Student: The target is a PH domain-containing protein from Cellulophaga, possibly just one domain: MNTKLFYNHEEDRSIMMKKDKEELRNWISNLEFIAEELGYLIEIESRIANQKTIKQELHNLQKENAEMVVEMRRYNNTTLGNLECDTVECDAFYLENHERKRNEYLAHIRKYRKTKTKTFSLILLKTA

The starting binder is a nanobody: EVQLVESGGGLVQAGGSLRLSCVASGINYKLYIVAWYRQPPGNERDWVATIGLKRIKYADSVKGRFTVSRDNAKNTLYLQMNSLEPEDTATYYCWDFDKGIWGQGTLVTVSS

Modelled complex:
């Protein structure tokens, strides 16, 4: 039933975009919080642990996080706000692209959490 | 700043072949989902092919004759055009699906 597929495509696409827009807003909010938290972590690490390896990891994360904020804001303002392709084939490419961004975001978050835990462990060791 | 630059266009006889390149430049800019479009003289842009992460799709008018591929190390998209026909005459553009960025275009002229 080719007609049925295309008819439902427009409604499903609208719901998908709304959910993805909310997800993206949450990602941006979390990245902005991480940017603030990284500022504190870098300062605390410098004053207490002062370890070359962790210092570099935190600075690399700060750069990565700043770049991701810029990219996610651009994505929010362009692709999600102005997607003009409405065929089934374009939806498939959109889904691939959004899934890629989700995986990049999640990988960044896992890296941040790991480095933050490592930093806290060093601080606890140095202040014992 | 990111840019897309097409190259490889030119004059070719019907039945001939050309390979177009689309090079992406910019700090940390990678191509993920990219399309080729073409604009015949005096006409609107027509979709040619899209290469994504998991799939490749072609317009019916070019299936079997054109092949899109990429080299991630060089951040380059390719369009291999075989069995060219005069109706393939157009300016060919690459387009980044995610960023919405167009290249400047490269002209392909197919003579009969």
């Amino acid at each position: 039933m080719n007609t049925k597929l295309f008819y439902n495509h427009e409604e499903d696409r609208s719901i998908m975009m709304k959910k993805d827009k909310e997800e993206l807003r949450n990602w941006i909010s979390n990245l902005e919080f991480i940017a603030e938290e990284l500022g504190y972590l870098i300062e605390i690490e410098s004053r207490i642990a002062n370890q070359k390896t962790i210092k570099q990891e935190l600075h690399n994360l700060q750069k990565e996080n700043a770049e991701m904020v810029v990219e996610m804001r651009r994505y929010n303002n362009t692709t999600l706000g102005n997607l003009e392709c409405d065929t089934v084939e374009c939806d498939a490419f959109y889904l691939e692209n959004h899934e890629r961004k989700r995986n990049e975001y999640l990988a960044h978050i896992r890296k941040y959490r790991k480095t933050k835990t490592k930093t806290f462990s060093l601080i606890l060791l140095k202040t014992a | 700043e990111v840019q897309l630059v097409e190259s490889g266009g030119g004059l070719v006889q019907a039945g001939g072949s050309l390979r177009l390149s689309c090079v992406a430049s910019g700090i940390n800019y990678k191509l993920y989902i990219v399309a080729w479009y073409r604009q015949p003289p005096g006409n609107e842009r027509d979709w040619v092919a899209t290469i994504g992460l998991k799939r490749i799709k072609y317009a019916d008018s070019v299936k079997g004759r054109f092949t899109v591929s990429r080299d991630n190390a060089k951040n380059t998209l390719y369009l291999q055009m075989n069995s060219l026909e005069p109706e393939d005459t157009a300016t060919y553009y690459c387009w980044d699906f995610d960023k919405g960025i167009w290249g400047q275009g490269t002209l392909v002229t197919v003579s009969s």

Where do they meet?

Tutor: On a mostly helical target surface, where Phe93 and Tyr94 lie among acidic Glu71 and Glu96 and basic Arg74, Arg100 and Lys101. Numbering runs sequentially along each chain, without an antibody scheme. Nothing here is measured: structures and outcomes alike are computed predictions. Each mutant is made from, and compared with, the best design so far, called the reference.

Student: Would Tyr32→Glu, Gly52→Lys and Asp98→Trp hurt the binder's grip?

Tutor: Yes, predicted binding is far weaker, with no reliable pose. In the reference, binder Tyr32 rests against target Arg100, while Asp98 in CDR3 forms salt bridges with target Arg74, Arg100 and Lys101. Uncharged tryptophan cannot replace those, though any of the three changes could contribute.

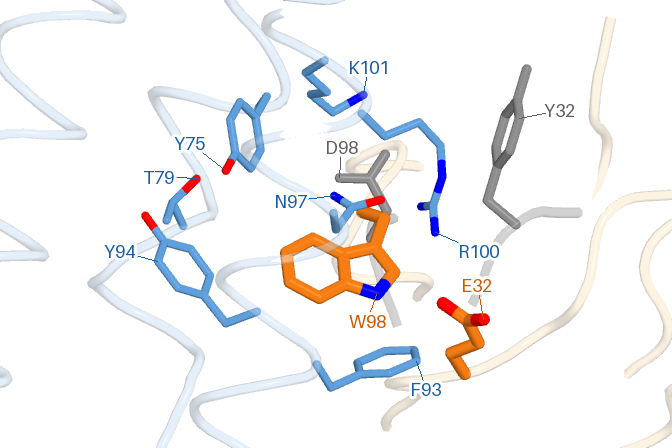
Asp98→Trp and Tyr32→Glu near target Asn97, Arg100 and Lys101, with old side chains gray, new ones orange and target residues blue. Dashes in these pictures mark polar contacts in a single prediction; the text counts only contacts that most of the models share.

Student: Should Tyr32→Met, Leu53→Pro and Asp98→Glu bind worse than the reference?

Tutor: Yes, far worse in the prediction, which finds no convincing placement. Glutamate keeps the charge but reaches farther. Binder Leu53 in CDR2 hydrogen-bonds through its backbone to target Glu96, which proline, lacking an amide hydrogen, may prevent.

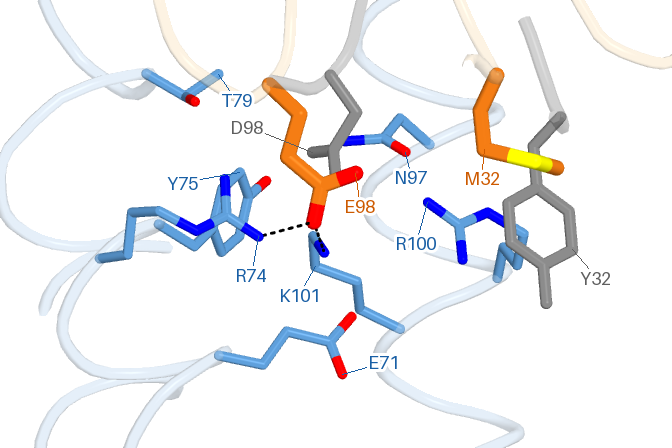
Asp98→Glu and Tyr32→Met beside target Arg74, Arg100 and Lys101.

Student: How would Ile33→Phe, Leu53→Asp and Arg55→His change engagement?

Tutor: They weaken predicted engagement sharply, leaving the pose uncertain. Binder Ile33 in CDR1 touches target Phe93, Glu96 and Asn97, and Arg55 pairs with Glu96. Aspartate at 53 would put negative charge beside that glutamate, a plausible but unisolated cause.

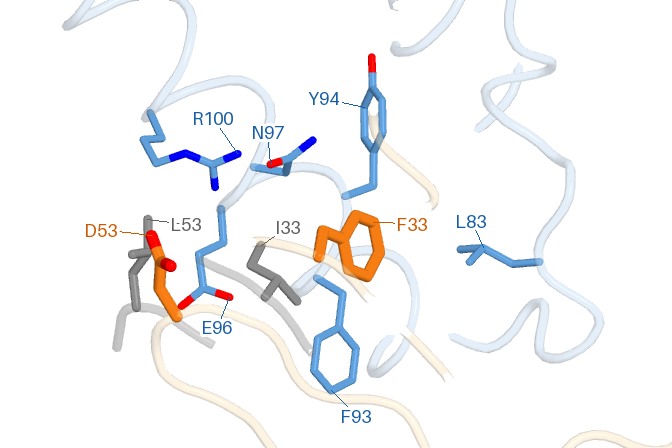
Ile33→Phe and Leu53→Asp near target Phe93, Glu96 and Arg100.

Student: Quick check on Thr50→Leu, Lys54→Asn and Arg55→Tyr: gain, loss or wash?

Tutor: A large predicted loss, without a dependable pose. Binder Thr50 and Arg55 lie against target Phe93, and Lys54's backbone bonds to Glu96. Reshaping all three may spoil CDR2's fit.

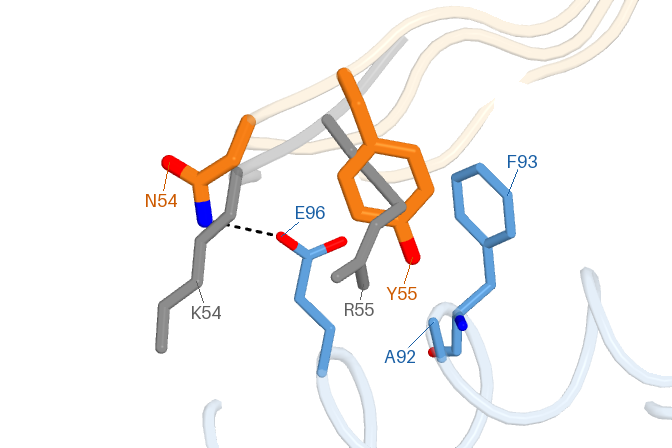
Arg55→Tyr and Lys54→Asn beside target Ala92, Phe93 and Glu96.

Student: Does the mutant with Tyr32→Leu, Leu53→Val and Lys99→Asn lose or gain affinity?

Tutor: It loses much predicted affinity, and no pose is trustworthy. Binder Tyr32 and Leu53 both cover target Arg100, and smaller replacements may cover it poorly. Asparagine also cannot keep Lys99's salt bridge to target Glu71.

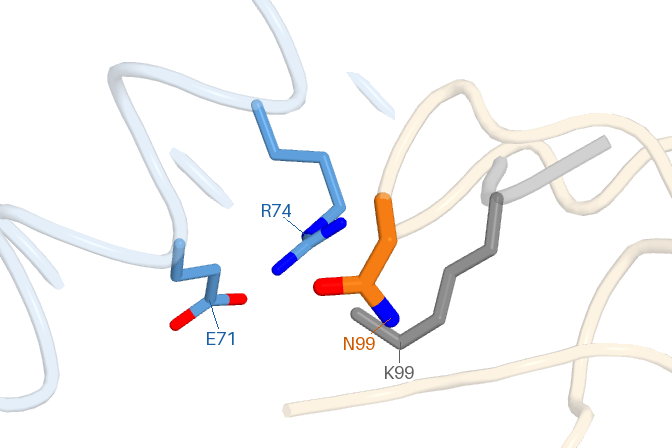
Lys99→Asn near target Glu71 and Arg74.

Student: Do Leu53→Phe, Arg55→Tyr and Asp98→Ser cost affinity?

Tutor: Yes, a great deal by prediction, with the docking unresolved. Serine can hydrogen-bond but offers no charge to the target's basic cluster, and two new rings may crowd the area around target Glu96.

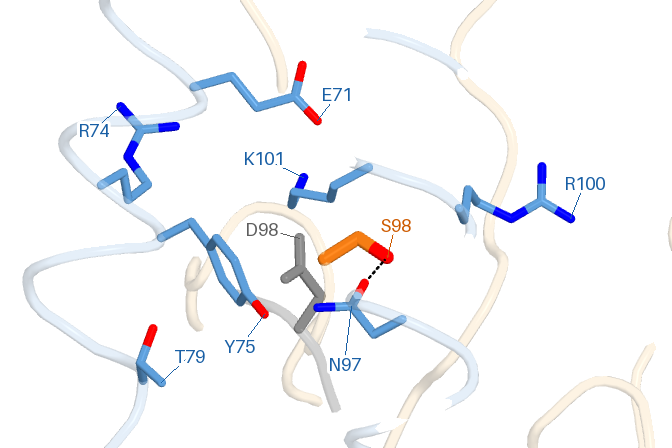
Asp98→Ser among target Arg74, Asn97, Arg100 and Lys101.

Student: Would Gly52→Asn, Phe97→Leu and Asp98→Gln hurt the grip?

Tutor: Yes, modelled binding falls steeply and no clear pose emerges. Binder Gly52 only grazes target Phe93 and Glu96, while Phe97 sits against Phe93 and Tyr94. Neutral glutamine would forfeit Asp98's salt bridges, although the glutamate mutant suggests charge alone may not suffice.

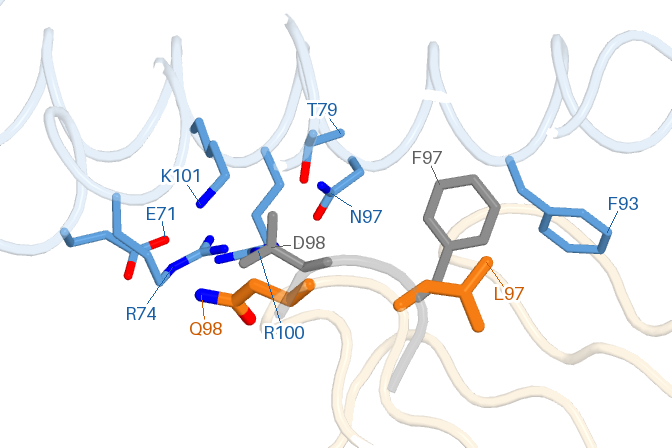
Asp98→Gln and Phe97→Leu, overlaid on the earlier design's pose, near target Arg74, Phe93 and Arg100.

Student: Should Tyr32→His, Ile33→Asp and Gly52→Asn bind worse?

Tutor: Yes, much worse as computed, with no settled pose. Aspartate at binder position 33 would replace a hydrophobic contact on target Phe93 with a charge near Glu96, which seems a poor match. The other changes may matter too.

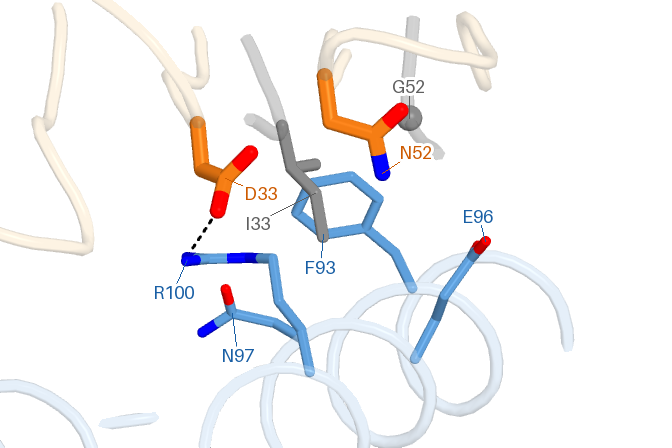
Ile33→Asp and Gly52→Asn near target Phe93, Glu96 and Asn97.

Student: How would Arg55→Leu, Lys99→Tyr and Gly100→Lys affect engagement?

Tutor: They strengthen predicted engagement, and this mutant becomes the reference. Binder Leu55 gives up the salt bridge to target Glu96 but bonds to it through the backbone, still lying against Ala92 and Phe93. Tyr99 hydrogen-bonds to target Glu71 and leans on Arg74, where lysine had placed like charges together. Binder Lys100 just brushes target Thr78, and Ile33 loses touch with Glu96. Relieved repulsion may help, but no change earns the credit alone.

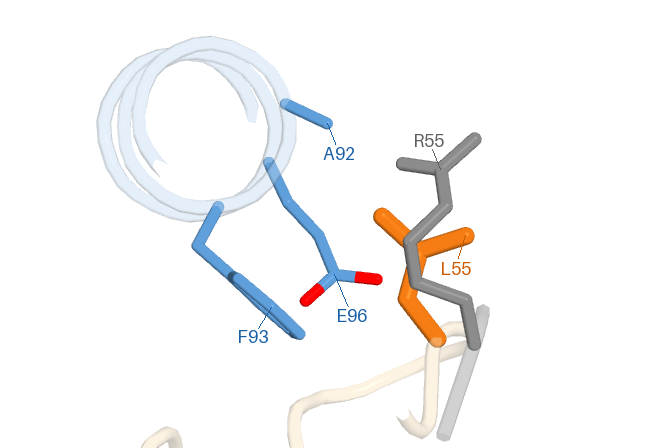
Arg55→Leu beside target Ala92, Phe93 and Glu96.

Student: Leu53→Met, Phe97→Glu and Tyr99→Phe: gain, loss or wash?

Tutor: A heavy predicted loss, with no credible pose. Glutamate would put a charge against the target's Phe93 and Tyr94 rings, and Phe99 lacks a hydroxyl for target Glu71. Flexible methionine may also fit less snugly against target Glu96 and Arg100.

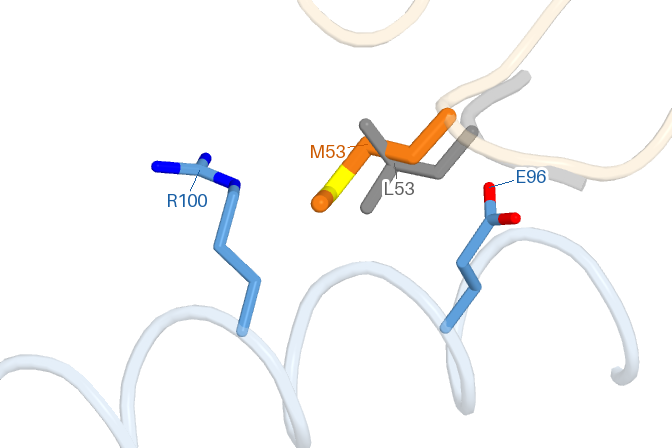
Leu53→Met near target Glu96 and Arg100.

Student: Do Lys57→Phe, Phe97→Leu and Tyr99→Phe lose or gain affinity?

Tutor: They lose considerable predicted affinity. Binder Phe57 keeps lysine's contacts with target Glu89 and Phe93, but Leu97 reaches Phe93 without Tyr94, and Phe99 stays on Arg74 without bonding to Glu71. Binder Asp98 also packs less against target Asn97. Lys100 settles onto target Thr78 and Thr79, apparently too little compensation.

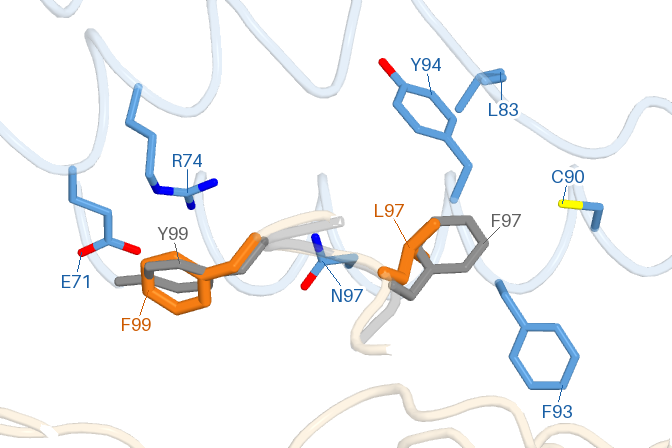
Phe97→Leu and Tyr99→Phe near target Glu71, Arg74, Phe93 and Tyr94.

Student: Do Tyr32→Lys and Thr50→Tyr cost affinity?

Tutor: Yes, predicted affinity drops, and the binder sits differently. Binder Tyr50 spreads across target Glu89, Ala92, Phe93 and Glu96, adding hydrogen bonds, while Lys32 hardly reaches target Arg100. Extra contacts in a shifted pose need not mean a better fit.

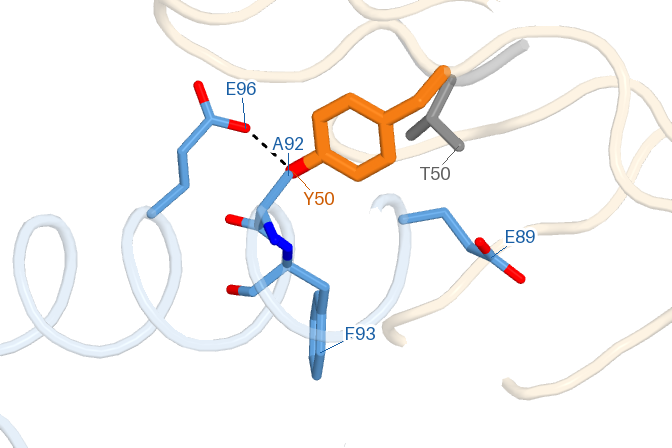
Thr50→Tyr near target Ala92, Phe93 and Glu96, with the old binder overlaid on the mutant's pose.

Student: Would Ile33→Leu, Leu55→Ser and Lys100→Gly hurt the grip?

Tutor: Yes, the modelled grip is far weaker. Binder Leu33 keeps its contacts with target Phe93 and Asn97, but Ser55 only skims Phe93 and Glu96, losing the backbone bond. Gly100 grazes target Thr79. Binder Leu53 and Lys57 stop packing against target Glu96 and Glu89, respectively, suggesting that CDR2 loosens.

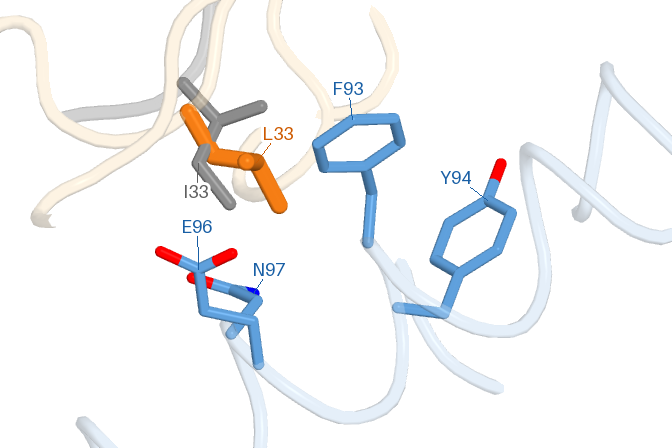
Ile33→Leu near target Phe93, Tyr94 and Asn97.

Student: Should Leu55→Thr, Tyr99→Arg and Lys100→Asn bind worse?

Tutor: No, predicted binding is about the same, so the reference stays. Binder Thr55 leaves target Ala92 but retains Phe93 and the backbone bond to Glu96, adding a side-chain bond there. Arg99 forms a salt bridge with target Glu71 and lies against Arg74 despite their like charges. Asn100 barely meets target Glu84. These trades may cancel.

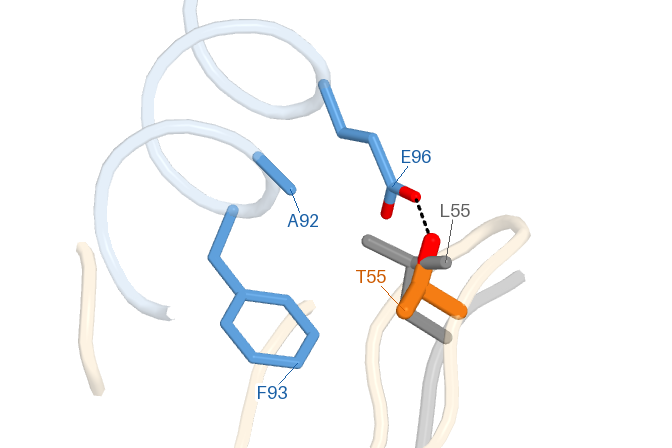
Leu55→Thr beside target Ala92, Phe93 and Glu96.

Student: How would Lys57→Arg and Lys100→Arg change engagement?

Tutor: Predicted engagement is essentially unchanged, and neither is carried forward. Both preserve charge. Binder Arg57 keeps the contacts with target Glu89 and Phe93. The binder's new Arg100 bonds to target Asn82's backbone and touches Leu83, without evident benefit.

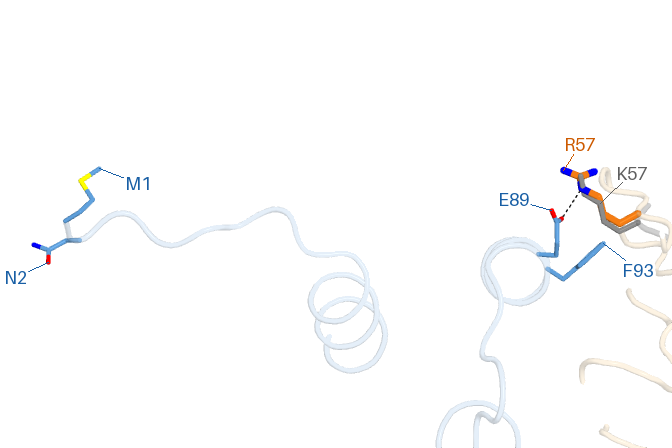
Lys57→Arg near target Glu89 and Phe93.

Student: Ile33→Phe and Phe97→Tyr: gain, loss or wash?

Tutor: A predicted gain, giving a new reference. Binder Phe33 adds target Tyr94 to its contacts with Phe93 and Asn97, while Tyr97 leaves those rings and only brushes target Thr79 and Cys90. Binder Asp98 packs less against target Asn97 but gains hydrogen bonds to Thr78 and Thr79, and Leu55 now presses on Glu96. Phe33 seems to take over the aromatic patch, so its earlier poor showing may reflect the accompanying changes.

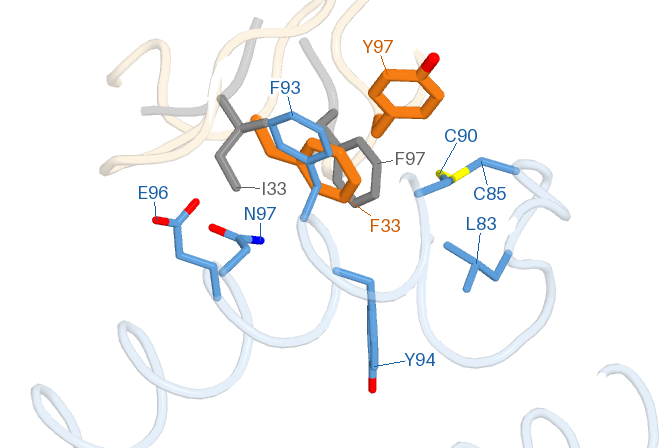
Ile33→Phe and Phe97→Tyr near target Cys90, Phe93, Tyr94 and Asn97.

Student: Do Asn28→Glu, Phe33→Trp and Lys54→Arg lose or gain affinity?

Tutor: They lose predicted affinity. Binder Trp33 touches the same target residues as phenylalanine, and Arg54 keeps the backbone bond to Glu96. Glu28 brings like charge near target Glu67, which asparagine only grazed. That repulsion or tryptophan's bulk could be responsible.

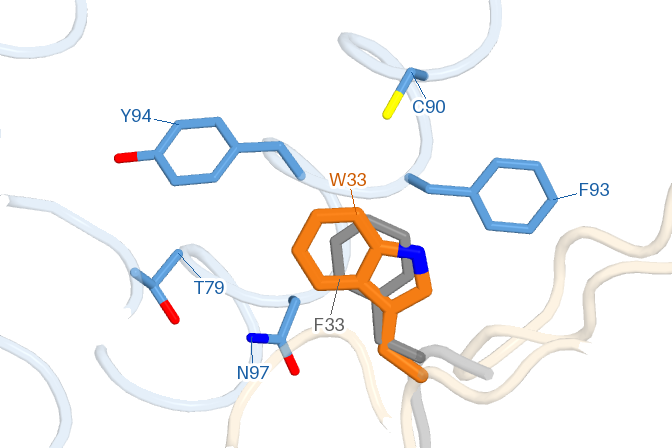
Phe33→Trp near target Phe93, Tyr94 and Asn97.

Student: Which design is best overall?

Tutor: The one carrying Ile33→Phe, Arg55→Leu, Phe97→Tyr, Lys99→Tyr and Gly100→Lys, confidently placed and predicted to bind better than the start: EVQLVESGGGLVQAGGSLRLSCVASGINYKLYFVAWYRQPPGNERDWVATIGLKLIKYADSVKGRFTVSRDNAKNTLYLQMNSLEPEDTATYYCWDYDYKIWGQGTLVTVSS

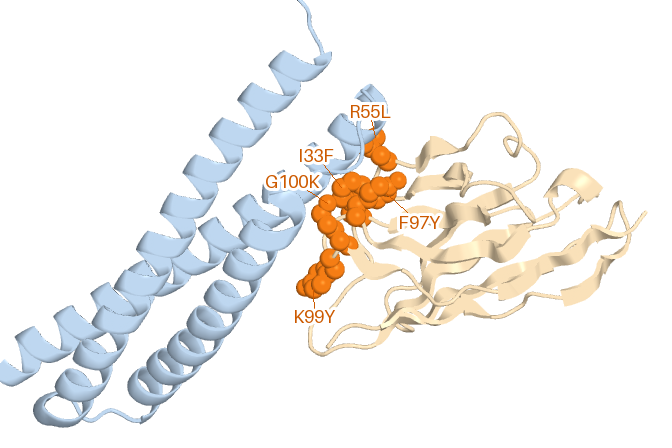
The final complex, with the target pale blue, the binder pale orange and side chains differing from the start as orange spheres.

Student: What does this target want from a binder?

Tutor: The predictions favor aspartate at binder position 98, facing target Arg74, Arg100 and Lys101, with Tyr32 and Leu53 covering Arg100. Every mutant replacing any of these fares worse, though always alongside other changes.

Around target Phe93 and Tyr94, they favor hydrophobic cover: Phe33, paired with Tyr97, and supported by Thr50 and Leu55. Target Glu96 takes backbone hydrogen bonds from binder positions 53 to 55 and appears not to need a salt bridge. Position 99 suits a side chain that can bond to target Glu71 while lying against Arg74, such as tyrosine or perhaps arginine. Positions 57 and 100 accept lysine or arginine.

The predictions discourage acidic side chains facing the target's glutamates or aromatic rings, bulky residues at binder position 50, and serine at 55, though each of these inferences rests on combined changes.